# Reading a minibinder's interface with RsfS

The starting design is a 65-residue minibinder that lays its first helix across strands and loops of the ribosomal silencing factor RsfS from Pseudomonadota, with its other helices touching the margins of that site. Nothing here was made or tested in a laboratory, so all structures and binding effects are predictions.

Target sequence: MKSSSSPEHTPPSVPNPTSLQRWVSNPSLLAQTVIQALEDIKAKDIEQLEVRTLTSLFDTLIIASADSTRQTRALARHVEDQVRALGAPILSTEGQHSGEWILVDLGSVIVHIMQPAVRTYYDLTTLWQRPGNRPEAPPRAA

Starting design: SLKRRIAAIIILVLLEAGLLEEIAENIDEYADEFMETIKENTEIGKMTPSELAQKFKEFINSKRQ

Predicted structure:
């Protein structure tokens, strides 16, 4: 069933030659577009963190999880497509080959798309408190 | 672009470790210092986010000792 808002009402269908400027004049529009794209493909545990006070390099960090590398790649692609439809630049996308952790750099917004096991592996609180132990391979929870 | 990658990854690692508030005012400085420790590695630009995160974990562990 075709659910939902018609694709014809999405921004990609608008023929506006100056539409490239909309995301610049509304910085939160880029983040909103990313969140919606992640929701469209059913990402889990979506978080948005404003990091302008932590670094001068970008403003917003968005983090989401997906159980399979097929889903992480689909999420990344959809984010890219929706951002491209805004006319916003995609500076880089990395980690697509493995799919366990994909980083999409959109300039003012950084998107991390990760499998949950990768996030658990980098819960460094326990490892951080054990100087002298070498880093271990990912836990064998499965 | 390399510094952007590094900052993006280290903020996430620090957030997940519960250390972001402790280091928050110094993120750019930590990124610069980390970059100095790895700048001679010509493969750093091809590392995956996971590989960079592992290197940063080693760097932070060395600084806390």
């Amino acid at each position: 069933m075709k659910s939902s808002s018609s694709p014809e009402h999405t921004p990609p269908s608008v023929p506006n030659p100056t539409s490239l400027q909309r995301w610049v004049s509304n910085p939160s529009l880029l983040a909103q577009t990313v969140i919606q794209a992640l929701e469209d493909i059913k990402a889990k545990d979506i978080e948005q963190l404003e990091v302008r006070t932590l670094t001068s390099l970008f403003d917003t960090l968005i983090i989401a999880s997906a159980d399979s590398t097929r889903q992480t790649r689909a999420l990344a692609r959809h984010v890219e497509d929706q951002v491209r439809a805004l006319g916003a630049p995609i500076l880089s996308t990395e980690g697509q080959h493995s799919g366990e952790w994909i980083l999409v750099d959109l300039g003012s917004v950084i998107v991390h798309i990760m499998q949950p096991a990768v996030r658990t592996y980098y819960d460094l609180t326990t490892l951080w408190q054990r100087p002298g132990n070498r880093p271990e391979a990912p836990p064998r929870a499965a | 672009s390399l510094k952007r990658r590094i900052a993006a990854i280290i903020i996430l690692v620090l957030l997940e470790a519960g250390l972001l508030e402790e280091i928050a005012e110094n993120i750019d400085e930590y990124a610069d210092e980390f970059m100095e420790t790895i700048k001679e590695n010509t493969e750093i630009g091809k590392m995956t986010p996971s590989e960079l995160a592992q290197k940063f974990k080693e760097f932070i562990n060395s600084k806390r000792q």

Each trial makes substitutions in the working design, the best binder so far. Substituted residues always belong to the binder, and their partners to the target.

## Asp28→Glu + Ser50→Leu

Asp28, in helix 3, hydrogen-bonds to target Thr55 and Ser56. Ser50, in helix 4, hydrogen-bonds to target Glu100 and, through its backbone, Tyr122. Do you expect this pair to hold the target more firmly?

Yes, more firmly in the prediction, and it becomes the working design. Glu28 keeps the same bonds, while Leu50 trades its polar contacts for packing on Trp101. Covering that aromatic ring may help, though either substitution could be responsible.

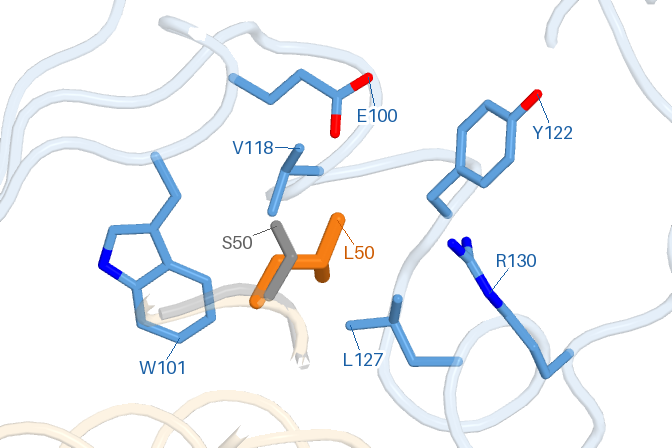
Ser50→Leu near target Glu100, Trp101 and Tyr122, with the old side chain gray, the new one orange and target residues blue. Each close-up shows one of several predicted models, with close polar atoms joined by dashes; the text counts only contacts that most of the models share.

## Leu15→Tyr + Glu16→His

In helix 1, Leu15 grazes target Leu49 and Ile63, and Glu16 forms a salt bridge with Arg119. Is predicted binding tighter or looser?

Neither, really, so the working design stays. Tyr15 hydrogen-bonds to Glu47 and packs on Leu49, while His16 rests against Arg119 without the salt bridge. A gain and a loss may be cancelling.

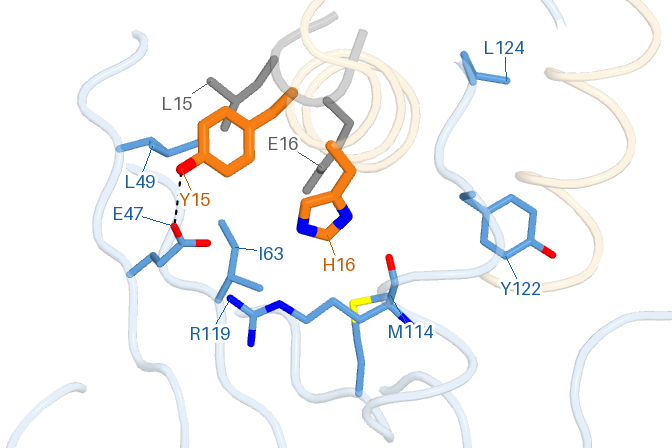
Leu15→Tyr + Glu16→His near target Glu47, Leu49 and Arg119.

## Arg4→Lys + Ala53→Pro

Arg4, in helix 1, forms a salt bridge with target Asp105 and hydrogen-bonds to the backbone of Leu57 and Gly107. Ala53, in helix 4, touches Trp101. Is this variant predicted to strengthen or weaken binding?

To weaken it greatly. Lys4 keeps the salt bridge and the Gly107 bond but loses the bond to Leu57. Pro53 contacts Trp101 and Tyr122, yet proline lacks a backbone amide hydrogen and may strain the helix. Either could be costly.

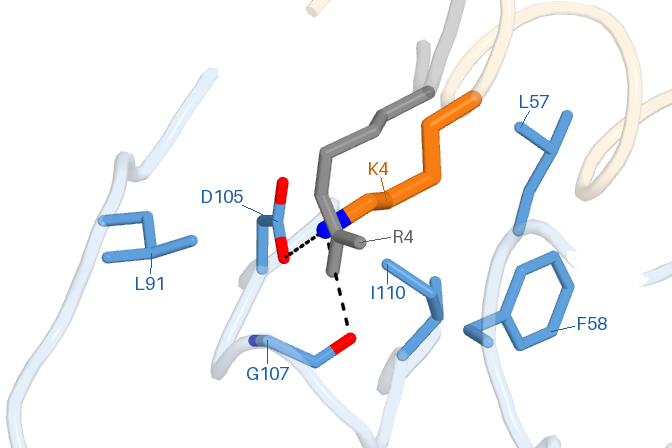
Arg4→Lys near target Leu57, Asp105 and Gly107.

## Arg4→His + Ala7→Lys + Glu16→Tyr

Along helix 1, Arg4 pairs with target Asp105, Ala7 touches Phe58, and Glu16 pairs with Arg119. What is the computed outcome?

A large reduction in binding. His4 hydrogen-bonds to Asp105 but not to the target backbone, Lys7 lies against Leu57, and Tyr16 packs among Ile63, Arg119, Tyr122 and Asp123. The new packing apparently cannot replace the lost salt bridges and backbone bonds.

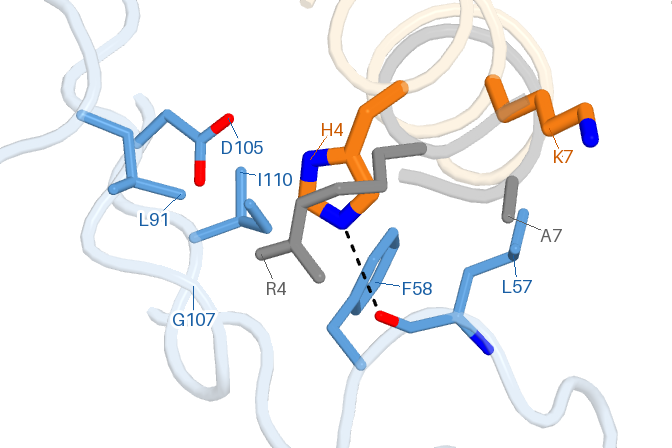
Arg4→His + Ala7→Lys near target Leu57, Phe58 and Asp105.

## Lys3→Arg + Ala17→Thr + Leu50→Gln

Lys3 and Ala17, toward opposite ends of helix 1, touch target Leu57 and Leu124 respectively, and Leu50 rests on Trp101. Which way does predicted affinity move?

Downward. Arg3 only brushes Leu57, while Thr17 and Gln50 keep their partners. Polar glutamine may suit Trp101 less well, but the binder also shifts position, which obscures the cause.

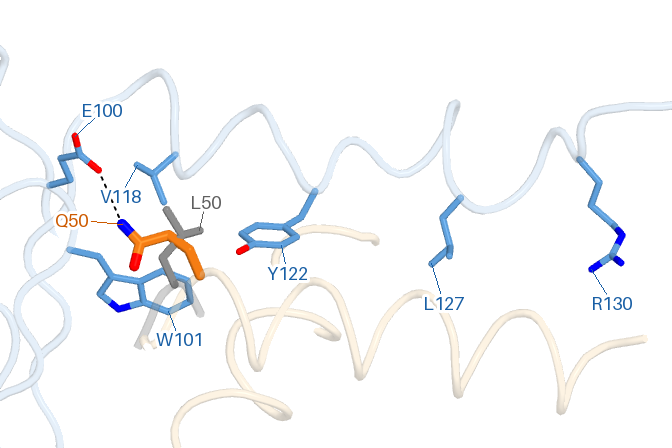
Leu50→Gln near target Glu100, Trp101 and Val118.

## Leu15→Tyr

Leu15 still makes only glancing contact with target Leu49 and Ile63. Is tyrosine alone tolerated without loss of predicted affinity?

Yes, it even improves, and the substitution is kept. The ring packs on Glu47, Leu49 and Ile63, and the side chain hydrogen-bonds to Glu47. Tyrosine seems well matched to a greasy patch with an acidic edge, which suggests that His16 offset its benefit earlier.

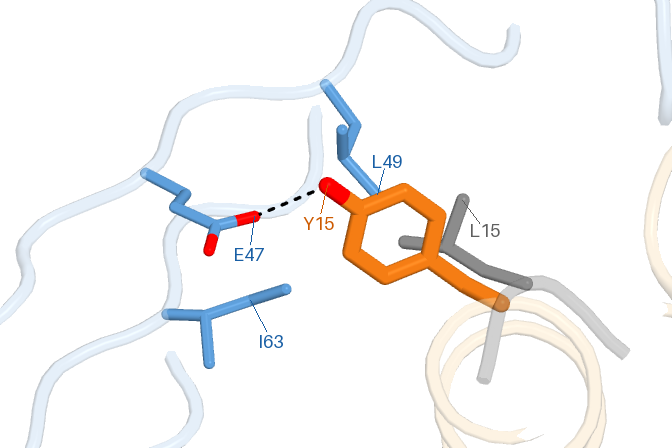
Leu15→Tyr near target Glu47, Leu49 and Ile63.

## Arg4→Ala + Ile23→Lys + Glu28→Val

Arg4 bonds to target Asp105 and nearby backbone, Ile23 in helix 2 touches Trp128, and Glu28 bonds to Thr55 and Ser56. Would you expect a firmer hold after these substitutions?

No, the modelled hold is far weaker. None of the new residues keeps a steady contact with the target. Losing several attachments together probably explains the drop, but leaves their individual worth unclear.

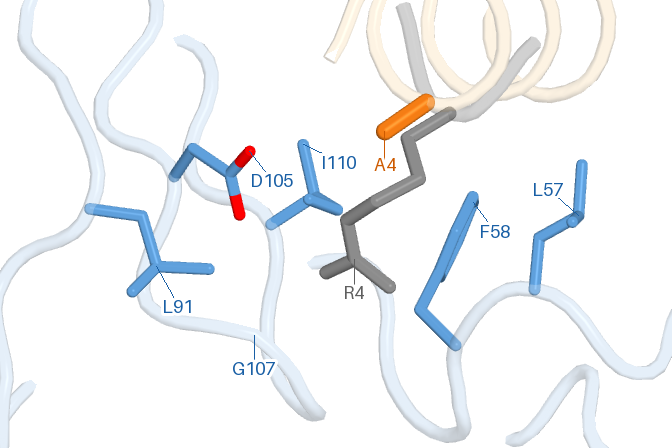
Arg4→Ala near target Leu57, Asp105 and Gly107.

## Tyr15→Gln + Leu50→Ala

Tyr15 spans target Glu47, Leu49 and Ile63, while Leu50 lies against Glu100 and Trp101. Tighter or looser binding in the model?

Looser. Gln15 retains only Leu49, and Ala50 only makes a backbone hydrogen bond to Tyr122. Binder Glu16 also sits close to the like-charged target Glu47. Reduced packing at both positions is a plausible cause.

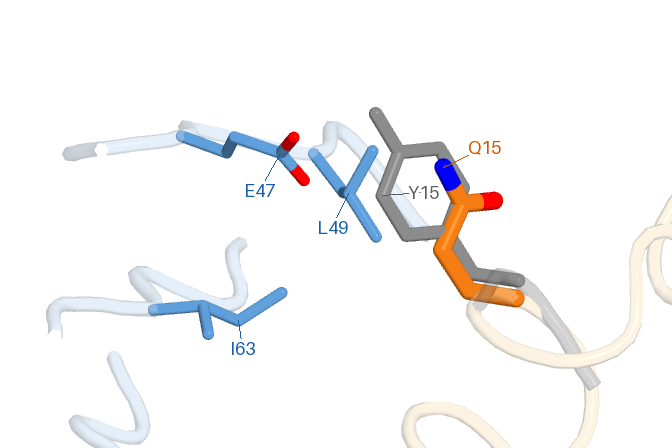
Tyr15→Gln near target Glu47, Leu49 and Ile63.

## Glu16→Trp

Glu16 holds its salt bridge to target Arg119. Is tryptophan predicted to strengthen or weaken binding?

Neither; it stays about the same, and Glu16 remains. Trp16 packs on Trp101, Met114, Arg119 and Tyr122, and its backbone bonds to that of Leu124. Meanwhile, binder Leu12 loses target Met114 and binder Tyr15 loses target Ile63. The broad new contact seems merely to repay these losses and the salt bridge.

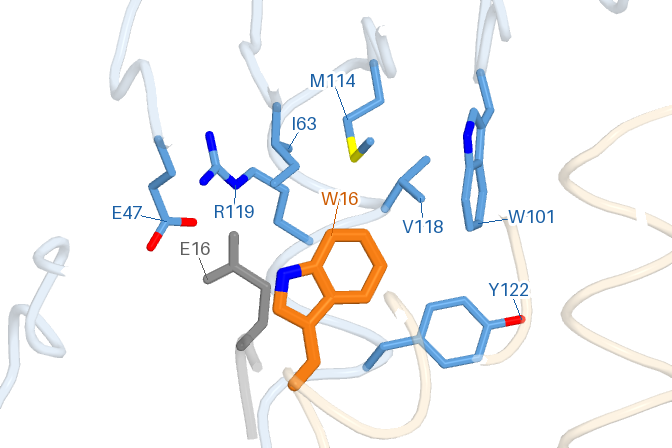
Glu16→Trp near target Trp101, Met114, Arg119 and Tyr122.

## Glu28→Tyr + Ala53→Leu

Glu28 hydrogen-bonds to the target loop at Thr55 and Ser56, and Ala53 touches Trp101. What happens to predicted binding?

It falls sharply. Tyr28 packs on Leu54 and Thr55 without those hydrogen bonds, and Leu53 meets Leu124 instead of Trp101. The loop may prefer an acidic partner, position 53 may have little room, or both.

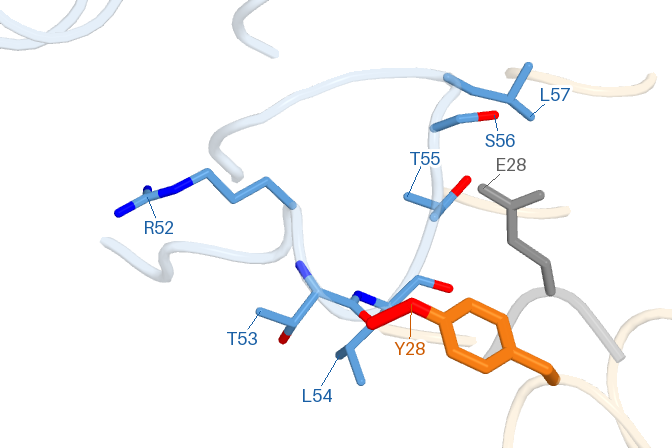
Glu28→Tyr near target Leu54, Thr55 and Ser56.

## Ala17→Met + Ala53→Gly

Ala17 now just skims target Leu124 and Thr125, and Ala53 rests on Trp101. In which direction does computed affinity go?

Upward, and both substitutions are carried forward. Met17 reaches Tyr122 and Thr126, while Gly53 lightly touches Trp101 and Tyr122. Binder Glu16 gains contact with target Tyr122, and binder Leu50 with target Val118. A longer side chain and a smaller one may together seat this region better.

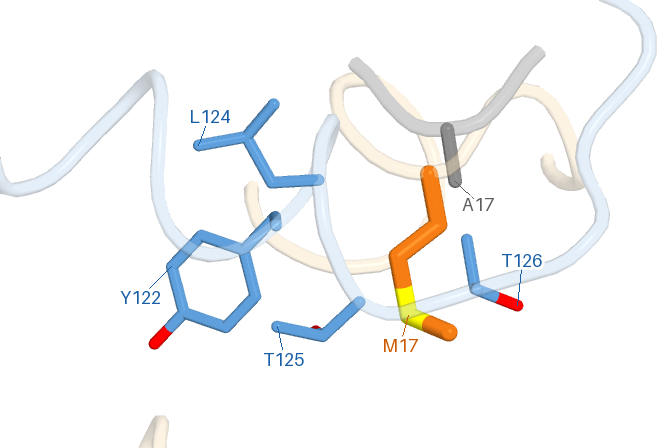
Ala17→Met near target Tyr122, Leu124 and Thr126.

## Lys3→Met + Arg4→Lys + Ile9→Tyr

In helix 1, Lys3 touches target Leu57, Arg4 bonds to Asp105 and nearby backbone, and Ile9 packs on Trp101 and Leu103. Is this set tolerated without loss of predicted affinity?

No, a great deal is lost. Met3 hardly reaches Leu57, and Lys4 again misses its backbone. Tyr9 adds a hydrogen bond to Glu94 and contact with His112, yet binder Ala7, Ile11 and Glu16 all lose packing. Lys4 is a suspect, being shared with an earlier large drop, but it is never tried alone.

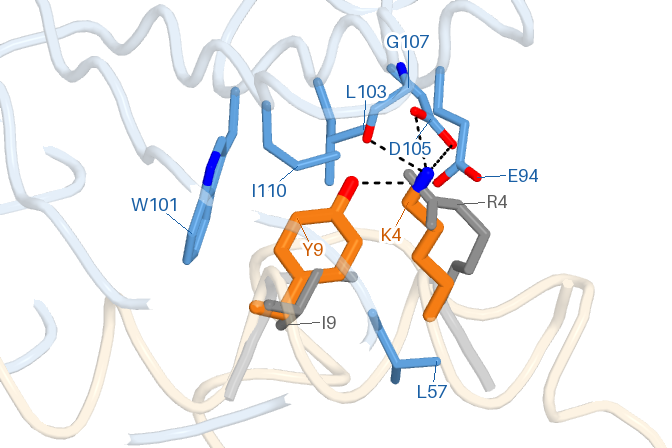
Arg4→Lys + Ile9→Tyr near target Leu57, Glu94, Trp101 and Asp105.

## Met17→Trp + Gln54→Leu

Met17 contacts target Tyr122 and Thr126, and Gln54, in helix 4, touches Tyr121. Do you think the model shows a firmer grip with this pair?

No, a less firm one. Leu54 of the binder adds contact with target Tyr122, but Trp17 gives up methionine's partners for Leu124, and binder Leu50 loses target Val118. A rigid ring may fit here less well than a flexible chain.

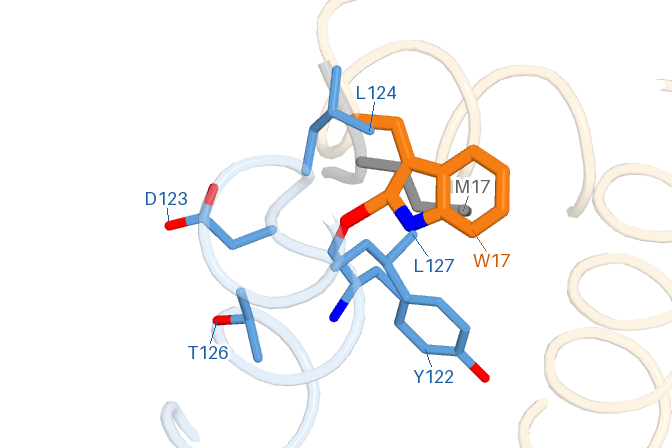
Met17→Trp near target Tyr122, Leu124 and Thr126.

## Arg4→Glu + Glu16→Asp

Arg4 pairs with target Asp105, while Glu16 now pairs with Arg119 and Arg134 and packs on Tyr122. Should predicted binding be tighter or looser?

Looser. Glu4 loses the backbone bonds and puts negative charge beside Asp105. The shorter Asp16 keeps Arg119 but not Arg134 or Tyr122. Repulsion and reduced reach could both contribute.

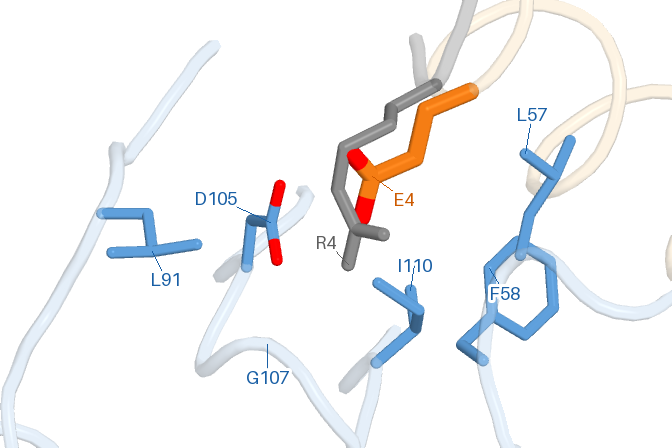
Arg4→Glu near target Phe58, Asp105 and Gly107.

## Arg4→Tyr

Arg4 links target Asp105 with the backbone of Leu57 and Gly107. Is this single substitution predicted to strengthen or weaken binding?

To weaken it. Tyr4 packs on Leu57, Phe58 and Ile110 and hydrogen-bonds to Asp105 and Gly107, but lacks the salt bridge and the Leu57 bond. Every replacement tried loses that backbone bond, suggesting that arginine's branched, charged tip serves this site unusually well.

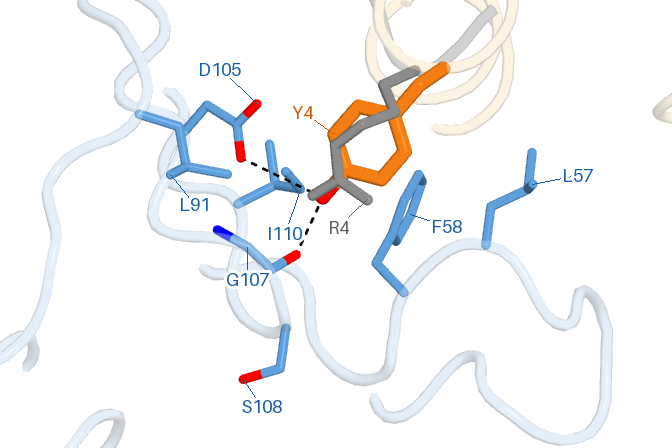
Arg4→Tyr near target Leu57, Phe58, Asp105 and Gly107.

## Leu12→Pro + Ile27→Val + Leu50→Lys

Leu12, midway along helix 1, packs on target Ile63, Trp101, His112 and Met114. Ile27, in helix 3, touches target Leu54, and Leu50 meets Glu100, Trp101 and Val118. What is the modelled effect on binding?

No meaningful shift, so the working design stands. Pro12 keeps only Trp101 and His112, Val27 keeps its partner, and Lys50 stays on Trp101 while forming a salt bridge with Glu100. That bridge may compensate for lost packing, though the contacts do not explain why a helical proline is tolerated.

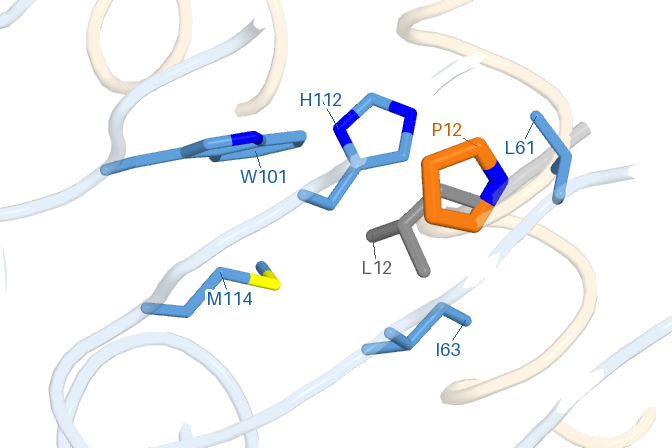
Leu12→Pro near target Ile63, Trp101, His112 and Met114.

## Arg5→Lys + Ala7→Val + Glu43→Asp

In helix 1, Arg5 forms a salt bridge with target Glu94 and Ala7 touches Phe58. Glu43, in a loop, has no lasting target contact. Where does predicted affinity move?

Upward, and all three substitutions join the working design. Lys5 preserves the bridge, Asp43 stays out of the interface, and Val7 packs on Thr55, Leu57 and Phe58. Valine's fuller fit against this loop is the likeliest explanation, although no trial isolates it.

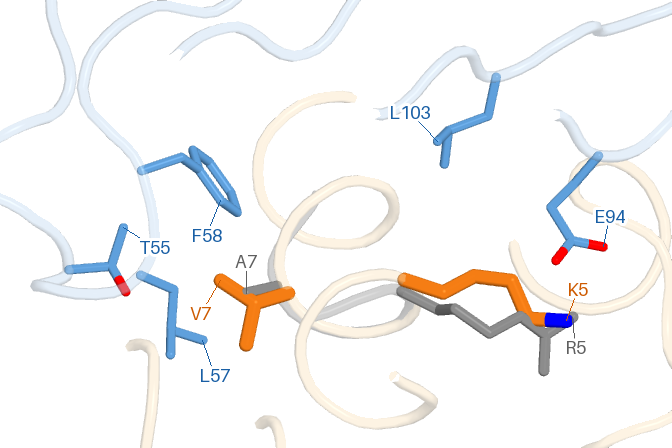
Arg5→Lys + Ala7→Val near target Thr55, Leu57, Phe58 and Glu94.

## Ile9→Val + Leu12→Ala

Ile9 rests on target Trp101 and Leu103, and Leu12 on Ile63, Trp101, His112 and Met114. Are these substitutions tolerated without loss of predicted affinity?

Yes, with affinity about unchanged, and the working design stays. Val9 keeps Trp101, Ala12 keeps Trp101 and His112, and binder Pro49 picks up target Leu103. As with proline, Leu12's wider reach appears less important than its central location suggests.

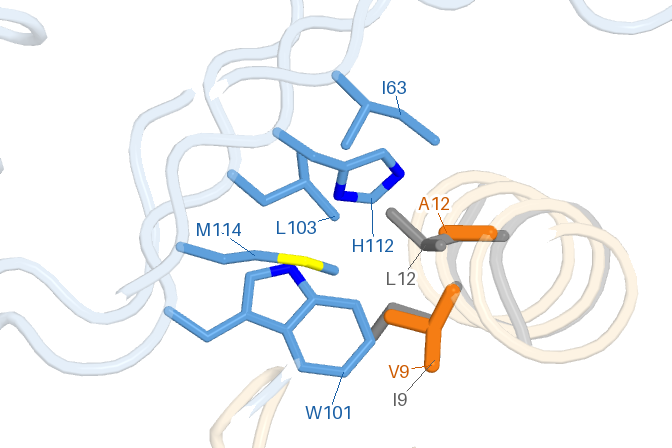
Ile9→Val + Leu12→Ala near target Trp101, Leu103 and His112.

## What the predictions favor for RsfS

The best design carries Arg5→Lys + Ala7→Val + Leu15→Tyr + Ala17→Met + Asp28→Glu + Glu43→Asp + Ser50→Leu + Ala53→Gly. It is predicted to bind far better than the start, with a confidently modelled interface.

Final design: SLKRKIVAIIILVLYEMGLLEEIAENIEEYADEFMETIKENTDIGKMTPLELGQKFKEFINSKRQ

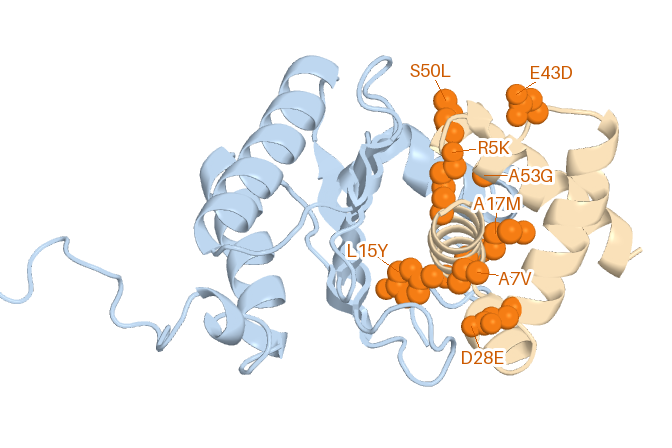
The whole final complex, with the target pale blue, the binder pale orange and side chains that differ from the start as orange spheres.

The clearest preferences, backed by single substitutions, lie in helix 1. The predictions favor arginine at binder position 4, joining target Asp105 to nearby backbone, and tyrosine at 15, covering target Leu49 and Ile63 while bonding to Glu47.

Combined substitutions more tentatively favor valine at binder position 7 against target Phe58, flexible methionine at 17 against Tyr122, an acid at 28 for Thr55 and Ser56, leucine at 50 near Glu100 and Trp101, and a very small residue at 53. Position 5 keeps a positive charge for target Glu94 throughout. There is latitude too: glutamate and tryptophan fare alike at 16, positions 9 and 12 accept smaller side chains, and lysine appears tolerable at 50.

The predictions argue against replacing binder Arg4 and, less directly, against removing the acid at 28 or placing proline or leucine at 53. Extra packing is not reliably favored when it costs a well-placed polar bond.